Nanobody against the Trp operon repressor (Xanthomonadales): what each mutation does at the interface

The target is the Trp operon repressor from Xanthomonadales, a DNA-binding protein that shuts down tryptophan synthesis genes when tryptophan is plentiful. The sequence here may be only one domain of it.

Target sequence: MEHLAALDSPEEIRWLLEQLLTDRELHDIGDRLHIYSLLVSGEYSQRAIAQLAKVSISKVERGASNARSPKVRAYFRKHFPA

The binder is a nanobody, a single antibody domain that makes contact mainly through three loops, CDR1, CDR2 and CDR3. Residues are numbered straight along each chain.

Starting binder: QVQLQESGGGLVQAGGSLRLSCAASRSLFGLIIMNWYRQPPGMQRELVATISHRDVPTYADSVKGRFTISRDRARNTVYLQMNSLKPEDTGVYYCNAIDLLLSLLGAENYWGQGTQVTVSS

The site is mostly helical and has three parts. One is a greasy patch around the target's L33, Y75, F76 and F80, where the binder's CDR3 residues L100 and L104 sit. The second, P10, E11, I13 and R14, meets L101, L102 and L105, with binder D99 forming a salt bridge to R14. The third is a polar edge, H27, G30 and D31, covered by H53 and R54 of CDR2. Everything below, structures and outcomes alike, is computed by a prediction model, and nothing has been tested at the bench.

The first candidate carries four CDR3 mutations, D99->Y, S103->N, L104->W and L105->F. Predicted affinity for the target, with the working design as reference, decreases. D99 had its salt bridge to R14, and L104 lay among L33, Y75, F76 and F80. The model can't place the new side chains with confidence. Losing the negative charge opposite R14 probably hurts, but four mutations came together, so the blame can't be divided. The working design stays the same.

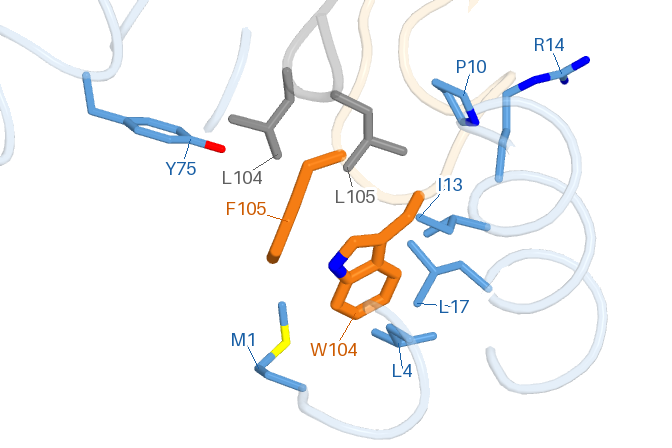
L104->W and L105->F near target residues I13, R14, L17 and Y75, laid onto the earlier design's pose, with the old side chains gray, the new ones orange and the target's residues blue. Each close-up shows one of several predicted models, with close polar atoms joined by dashes; the description keeps to bonds found in a majority of the models.

Next is S103->T alone, in CDR3. If this mutation is made, the binder is expected to bind the target equally well. S103 touches F80, and its backbone hydrogen-bonds to H79. Threonine is serine plus one methyl group, so a small effect is plausible, though its own contacts aren't resolved. It is not carried forward.

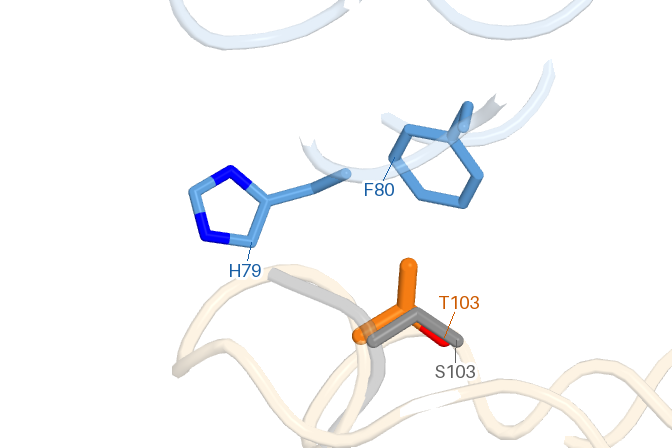
S103->T beside target residues H79 and F80.

Another candidate combines S52->G in CDR2 with L101->Y and L104->G in CDR3. This variant may well bind the target less tightly than the working design, by the model's estimate. S52 only grazes H34, L101 rests on R14, and L104 fills the greasy patch. No reliable placement emerges for the replacements. Glycine has no side chain to cover that patch, which likely costs something, but the three effects are mixed. The working design is kept.

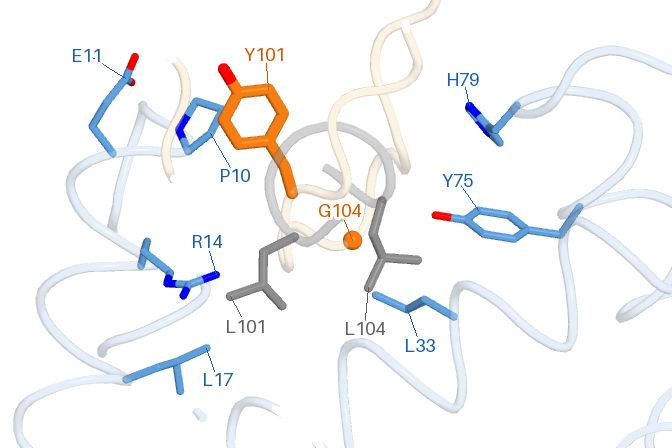
L101->Y and L104->G near target residues R14, L17, L33 and Y75.

Now S52->D, a single mutation in CDR2. In this variant, predicted recognition of the target is poorer. Serine made only slight contact with H34, and where the aspartate goes is uncertain. The change swaps a small neutral side chain for a charged one, but the contacts don't explain why that should matter here. S52 stays.

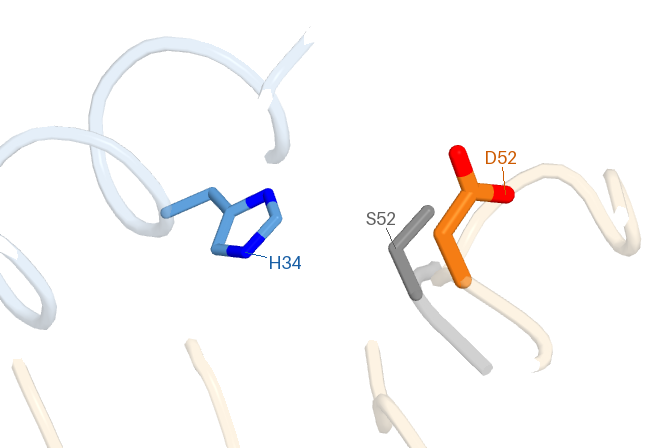
S52->D beside target residue H34.

The next candidate is H53->Y, also alone in CDR2. Predicted affinity for the target, relative to the working design, is maintained. Histidine packs against G30 and D31 and hydrogen-bonds to D31, both its side chain and its backbone. Tyrosine keeps those bonds, adds one to the backbone of G30, and packs on H27 and G30. Both residues are aromatic and can hydrogen-bond, which probably explains the tie. H53 remains for now.

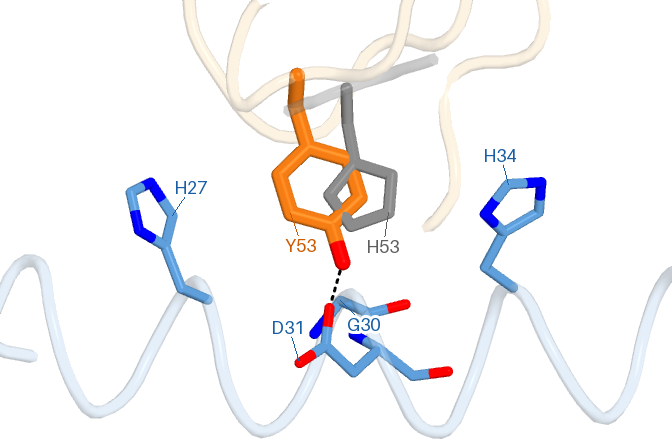
H53->Y near target residues H27, G30, D31 and H34.

Back to position 52, this time with S52->G alone. If this mutation is made, the binder is predicted to bind the target worse. Glycine removes the side chain that brushed H34, and the new loop position is not confidently modelled. So slight a contact hardly accounts for the drop by itself. The working design is unchanged.

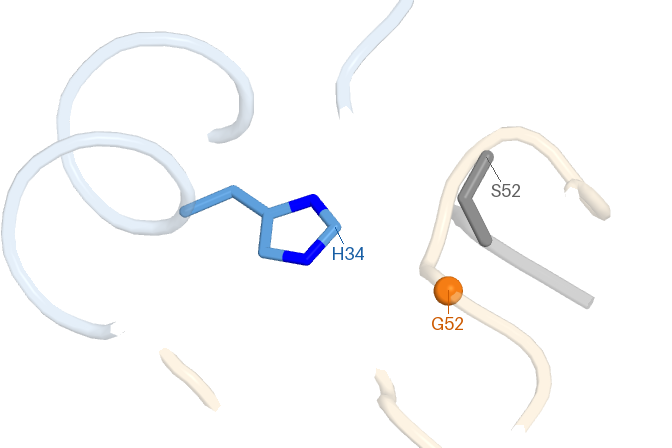
S52->G beside target residue H34.

The following candidate joins I32->G in CDR1, S52->T and H53->Y in CDR2, and L104->F in CDR3. The combined variant may well bind the target more tightly than the working design, according to the model. I32 had no steady contact, and neither does G32. T52 now packs on H34, while Y53 keeps its bonds to G30 and D31 and leans on H34 too. F104 covers the same L33, Y75, F76 and F80 as leucine did, though the backbone bonds to Y75 and H79 are no longer seen. A flat aromatic ring among greasy and aromatic neighbors likely suits that patch. H53->Y alone was neutral, but the credit among the other three stays open. All four mutations are carried forward.

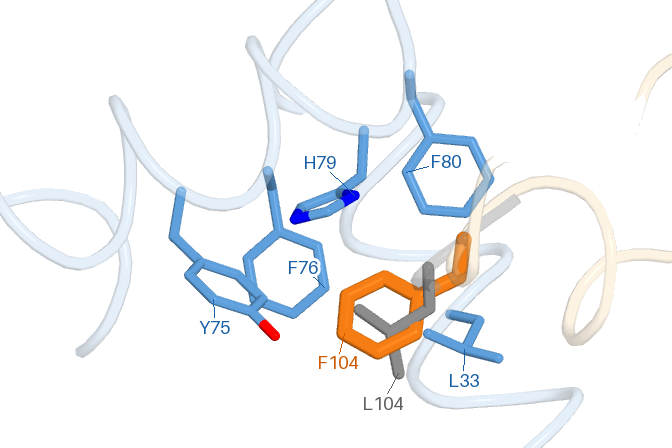
L104->F among target residues L33, Y75, F76, H79 and F80.

On that new working design comes I33->M in CDR1 with L101->R and L102->Y in CDR3. In this variant, predicted recognition of the target is much poorer. I33 packed on H34, L101 on R14, L17 and L33, and L102 on P10, E11 and R14. None of the new side chains gets a trustworthy position. L101->R would bring a positive charge toward the target's own R14, a likely source of repulsion, though the other two mutations may share the blame. The working design holds.

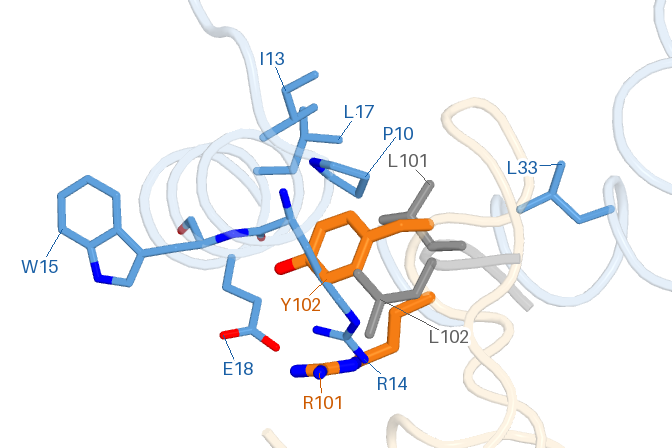
L101->R and L102->Y near target residues P10, R14, L17 and L33, laid onto the earlier design's pose.

Then a set of four, L31->Q, R54->I, D99->A and L101->I. Predicted affinity for the target, against the working design, decreases sharply. R54 bridged to D31 and D99 to R14, while L31 made only light contact and L101 packed on R14, L17 and L33. The model leaves all four replacements unsettled. Isoleucine and alanine carry no charge, so both salt bridges must go, and that is probably a large part of the loss. None of the four is kept.

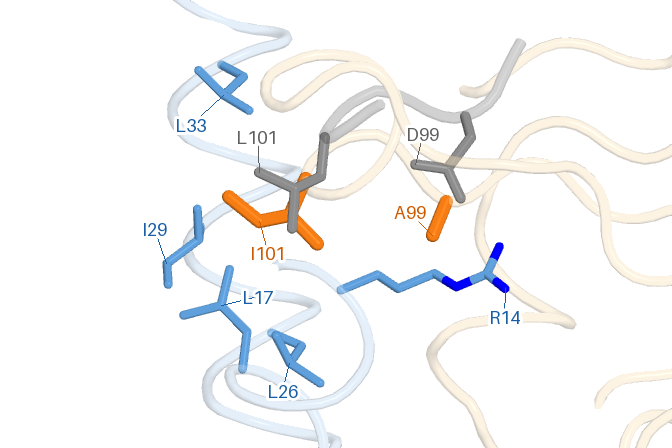
D99->A and L101->I near target residues R14, L17 and L33.

The next candidate has V56->F in CDR2 and D99->Y, L102->Y and L105->I in CDR3. If these mutations are made, the binder is predicted to bind the target far worse. V56 sat on L52 and K54, L102 on P10, E11 and R14, and L105 on P10 and I13. The new contacts can't be read with confidence. Tyrosine at 99 again gives up the charge that paired with R14, a plausible cause among four. The working design stands.

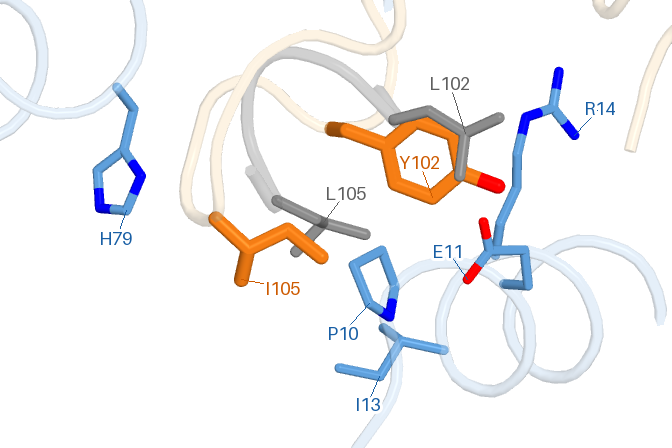
L102->Y and L105->I near target residues P10, E11, I13 and R14, laid onto the earlier design's pose.

Y53->S, L102->Y and A107->H come together next. This variant may well bind the target much less tightly than the working design, on the model's reckoning. Y53 held G30, D31 and H34, L102 lay on P10, E11 and R14, and A107 touched P10. Where their replacements settle is unclear. Serine is too small to replace the tyrosine ring's packing, which may contribute, but no single mutation can be blamed. Nothing is carried over.

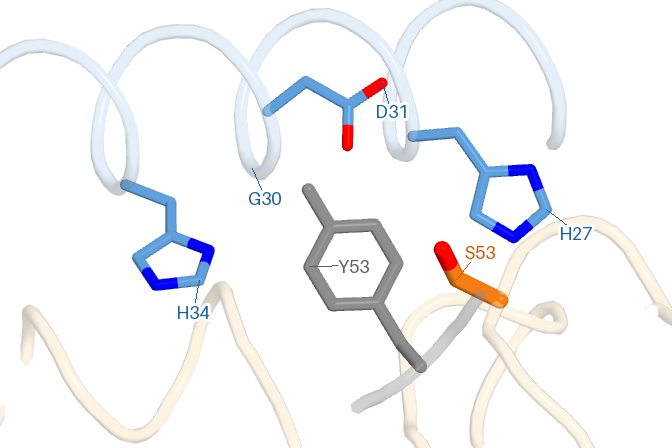
Y53->S near target residues H27, G30, D31 and H34.

Another foursome follows, G30->N in CDR1, T58->E in CDR2, and L100->F and S103->G in CDR3. In this variant, predicted recognition of the target is far poorer. G30 and T58 barely reached H27 and L52, whereas L100 packed on L33, H34 and F80, and S103 on F80. The new poses are too uncertain to interpret. Glycine at 103 has no side chain to lay on F80, perhaps one part of the loss. The working design is retained.

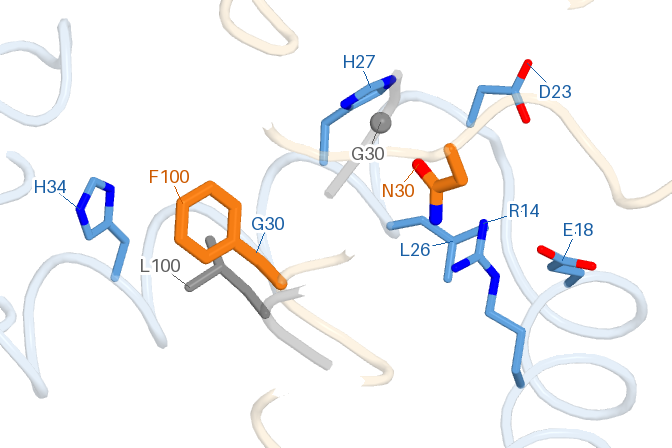
G30->N and L100->F near target residues L26, H27, G30 and H34.

Next up are Y53->L, L100->H and F104->Q. Predicted affinity for the target, compared with the working design, falls steeply. Y53 bonded to G30 and D31, L100 packed on L33, H34 and F80, and F104 on L33, Y75, F76 and F80. The model offers no dependable placement for the new residues. Glutamine is polar and a poor match for a greasy patch, a likely factor alongside the other two. The working design doesn't change.

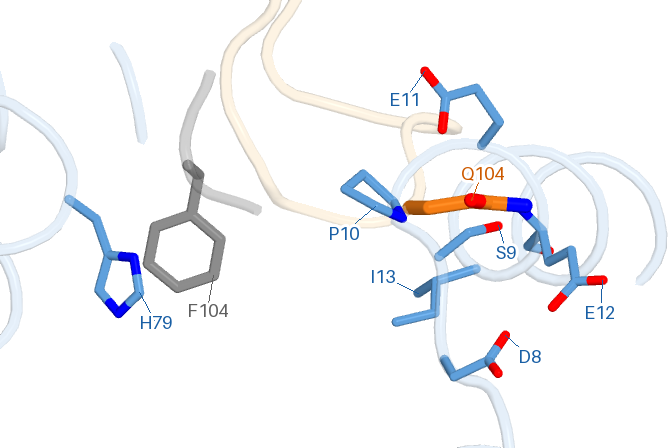
F104->Q near target residues P10, I13 and H79, laid onto the earlier design's pose.

S103->T returns, alone, now on the improved background. If this mutation is made, the binder is predicted to bind the target better. Threonine packs on F80 just as serine did, and L31 gains contact with H27. The extra methyl may fill a little more space by F80, but the listed contacts hardly explain the gain, and the same mutation was neutral on the starting design. T103 joins the working design.

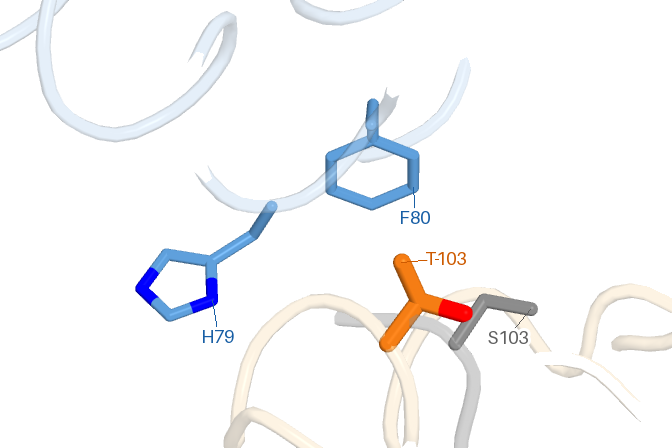
S103->T beside target residues H79 and F80.

The next candidate takes R54->H, D99->Y, L101->Y and T103->S. This variant may well bind the target much less tightly than the working design, as modelled. R54 bridged to D31 and D99 to R14, L101 packed on R14, L17 and L33, and T103 on F80. The replacements have no well-defined positions. Losing the D99 charge probably weakens the hold on R14, though the four effects can't be separated. The working design is kept.

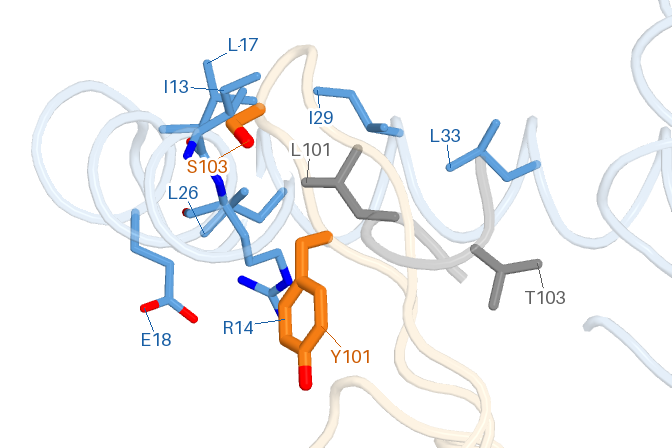
L101->Y and T103->S, with target residues R14, L17 and L33 drawn, laid onto the earlier design's pose.

Now G30->F and M34->N in CDR1 with A107->G in CDR3. In this variant, predicted recognition of the target is better. G30 offered only a backbone hydrogen bond to H27. F30 loses it but packs on D23, L26 and H27. Position 34 has no steady contact before or after, and G107 touches P10 less than alanine did. The large aromatic surface at 30 is the likeliest help, though it was never tried alone. All three mutations are carried forward.

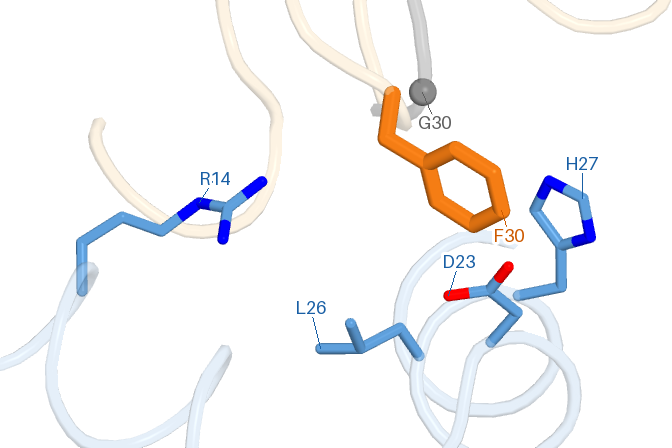
G30->F near target residues R14, D23, L26 and H27.

R54->K, L101->N and G106->L come next. Predicted affinity for the target, with the working design as reference, drops heavily. R54 bridged to D31 and packed on K54, L101 sat on R14, L17 and L33, and G106 only skimmed P10 and H79. The new side chains are not reliably placed. Lysine keeps the positive charge, so the polar asparagine near L17 and L33 is a reasonable suspect, but an unproven one. These mutations are dropped.

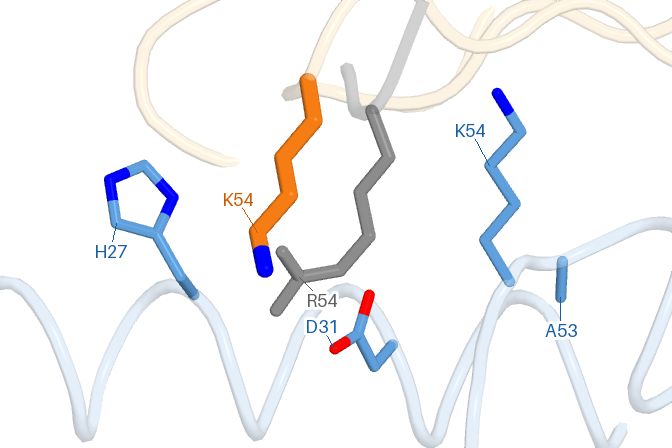
R54->K near target residues H27, D31, A53 and K54.

The best design overall is therefore the one that gained G30->F, M34->N and A107->G, on top of I32->G, S52->T, H53->Y, L104->F and S103->T. It is predicted to bind far better than the starting binder, with moderate confidence in its interface.

Final binder: QVQLQESGGGLVQAGGSLRLSCAASRSLFFLGINNWYRQPPGMQRELVATITYRDVPTYADSVKGRFTISRDRARNTVYLQMNSLKPEDTGVYYCNAIDLLLTFLGGENYWGQGTQVTVSS

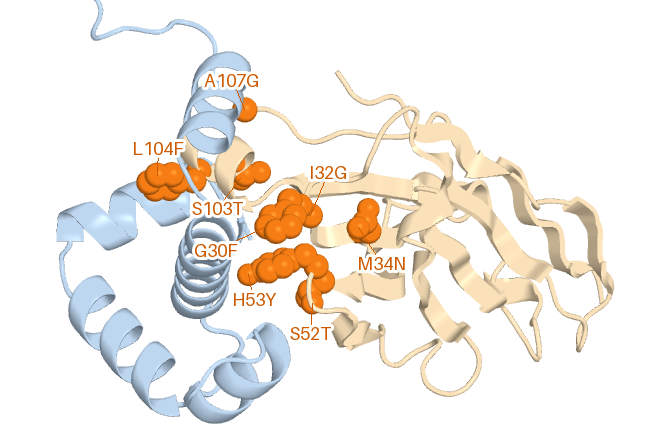
The whole final complex, target pale blue and binder pale orange, with the side chains that differ from the start as orange spheres.

So what does this target want from a binder? The predictions favor an aromatic or greasy residue at 104, over L33, Y75, F76 and F80. Phenylalanine is in the best design, while tryptophan, glycine and glutamine appear only in losing sets. Leucines at 100, 101 and 102 complete the greasy core, and no set that replaced any of them came out ahead. L102->Y was in three heavy losses, always with company. Keep L105 on P10, I13 and R14 as well.

For charge, the predictions favor an acid at 99 facing R14 and arginine at 54 facing D31. Every set that changed either one lost, though neither was tested alone, and lysine's failure at 54 came with two other mutations. On the polar edge, 53 wants an aromatic side chain that can hydrogen-bond to G30 and D31. Histidine and tyrosine tied, while serine and leucine sat in losing sets. At 30, phenylalanine over D23, L26 and H27 looks useful.

Small positions matter too. At 52, threonine is in the best design, while glycine and aspartate each lost alone. At 103, threonine helped only after the other changes were in place, so context counts. What to avoid, as far as these predictions go, is giving up the charges at 99 and 54, or putting polar or charged side chains into the leucine-lined core.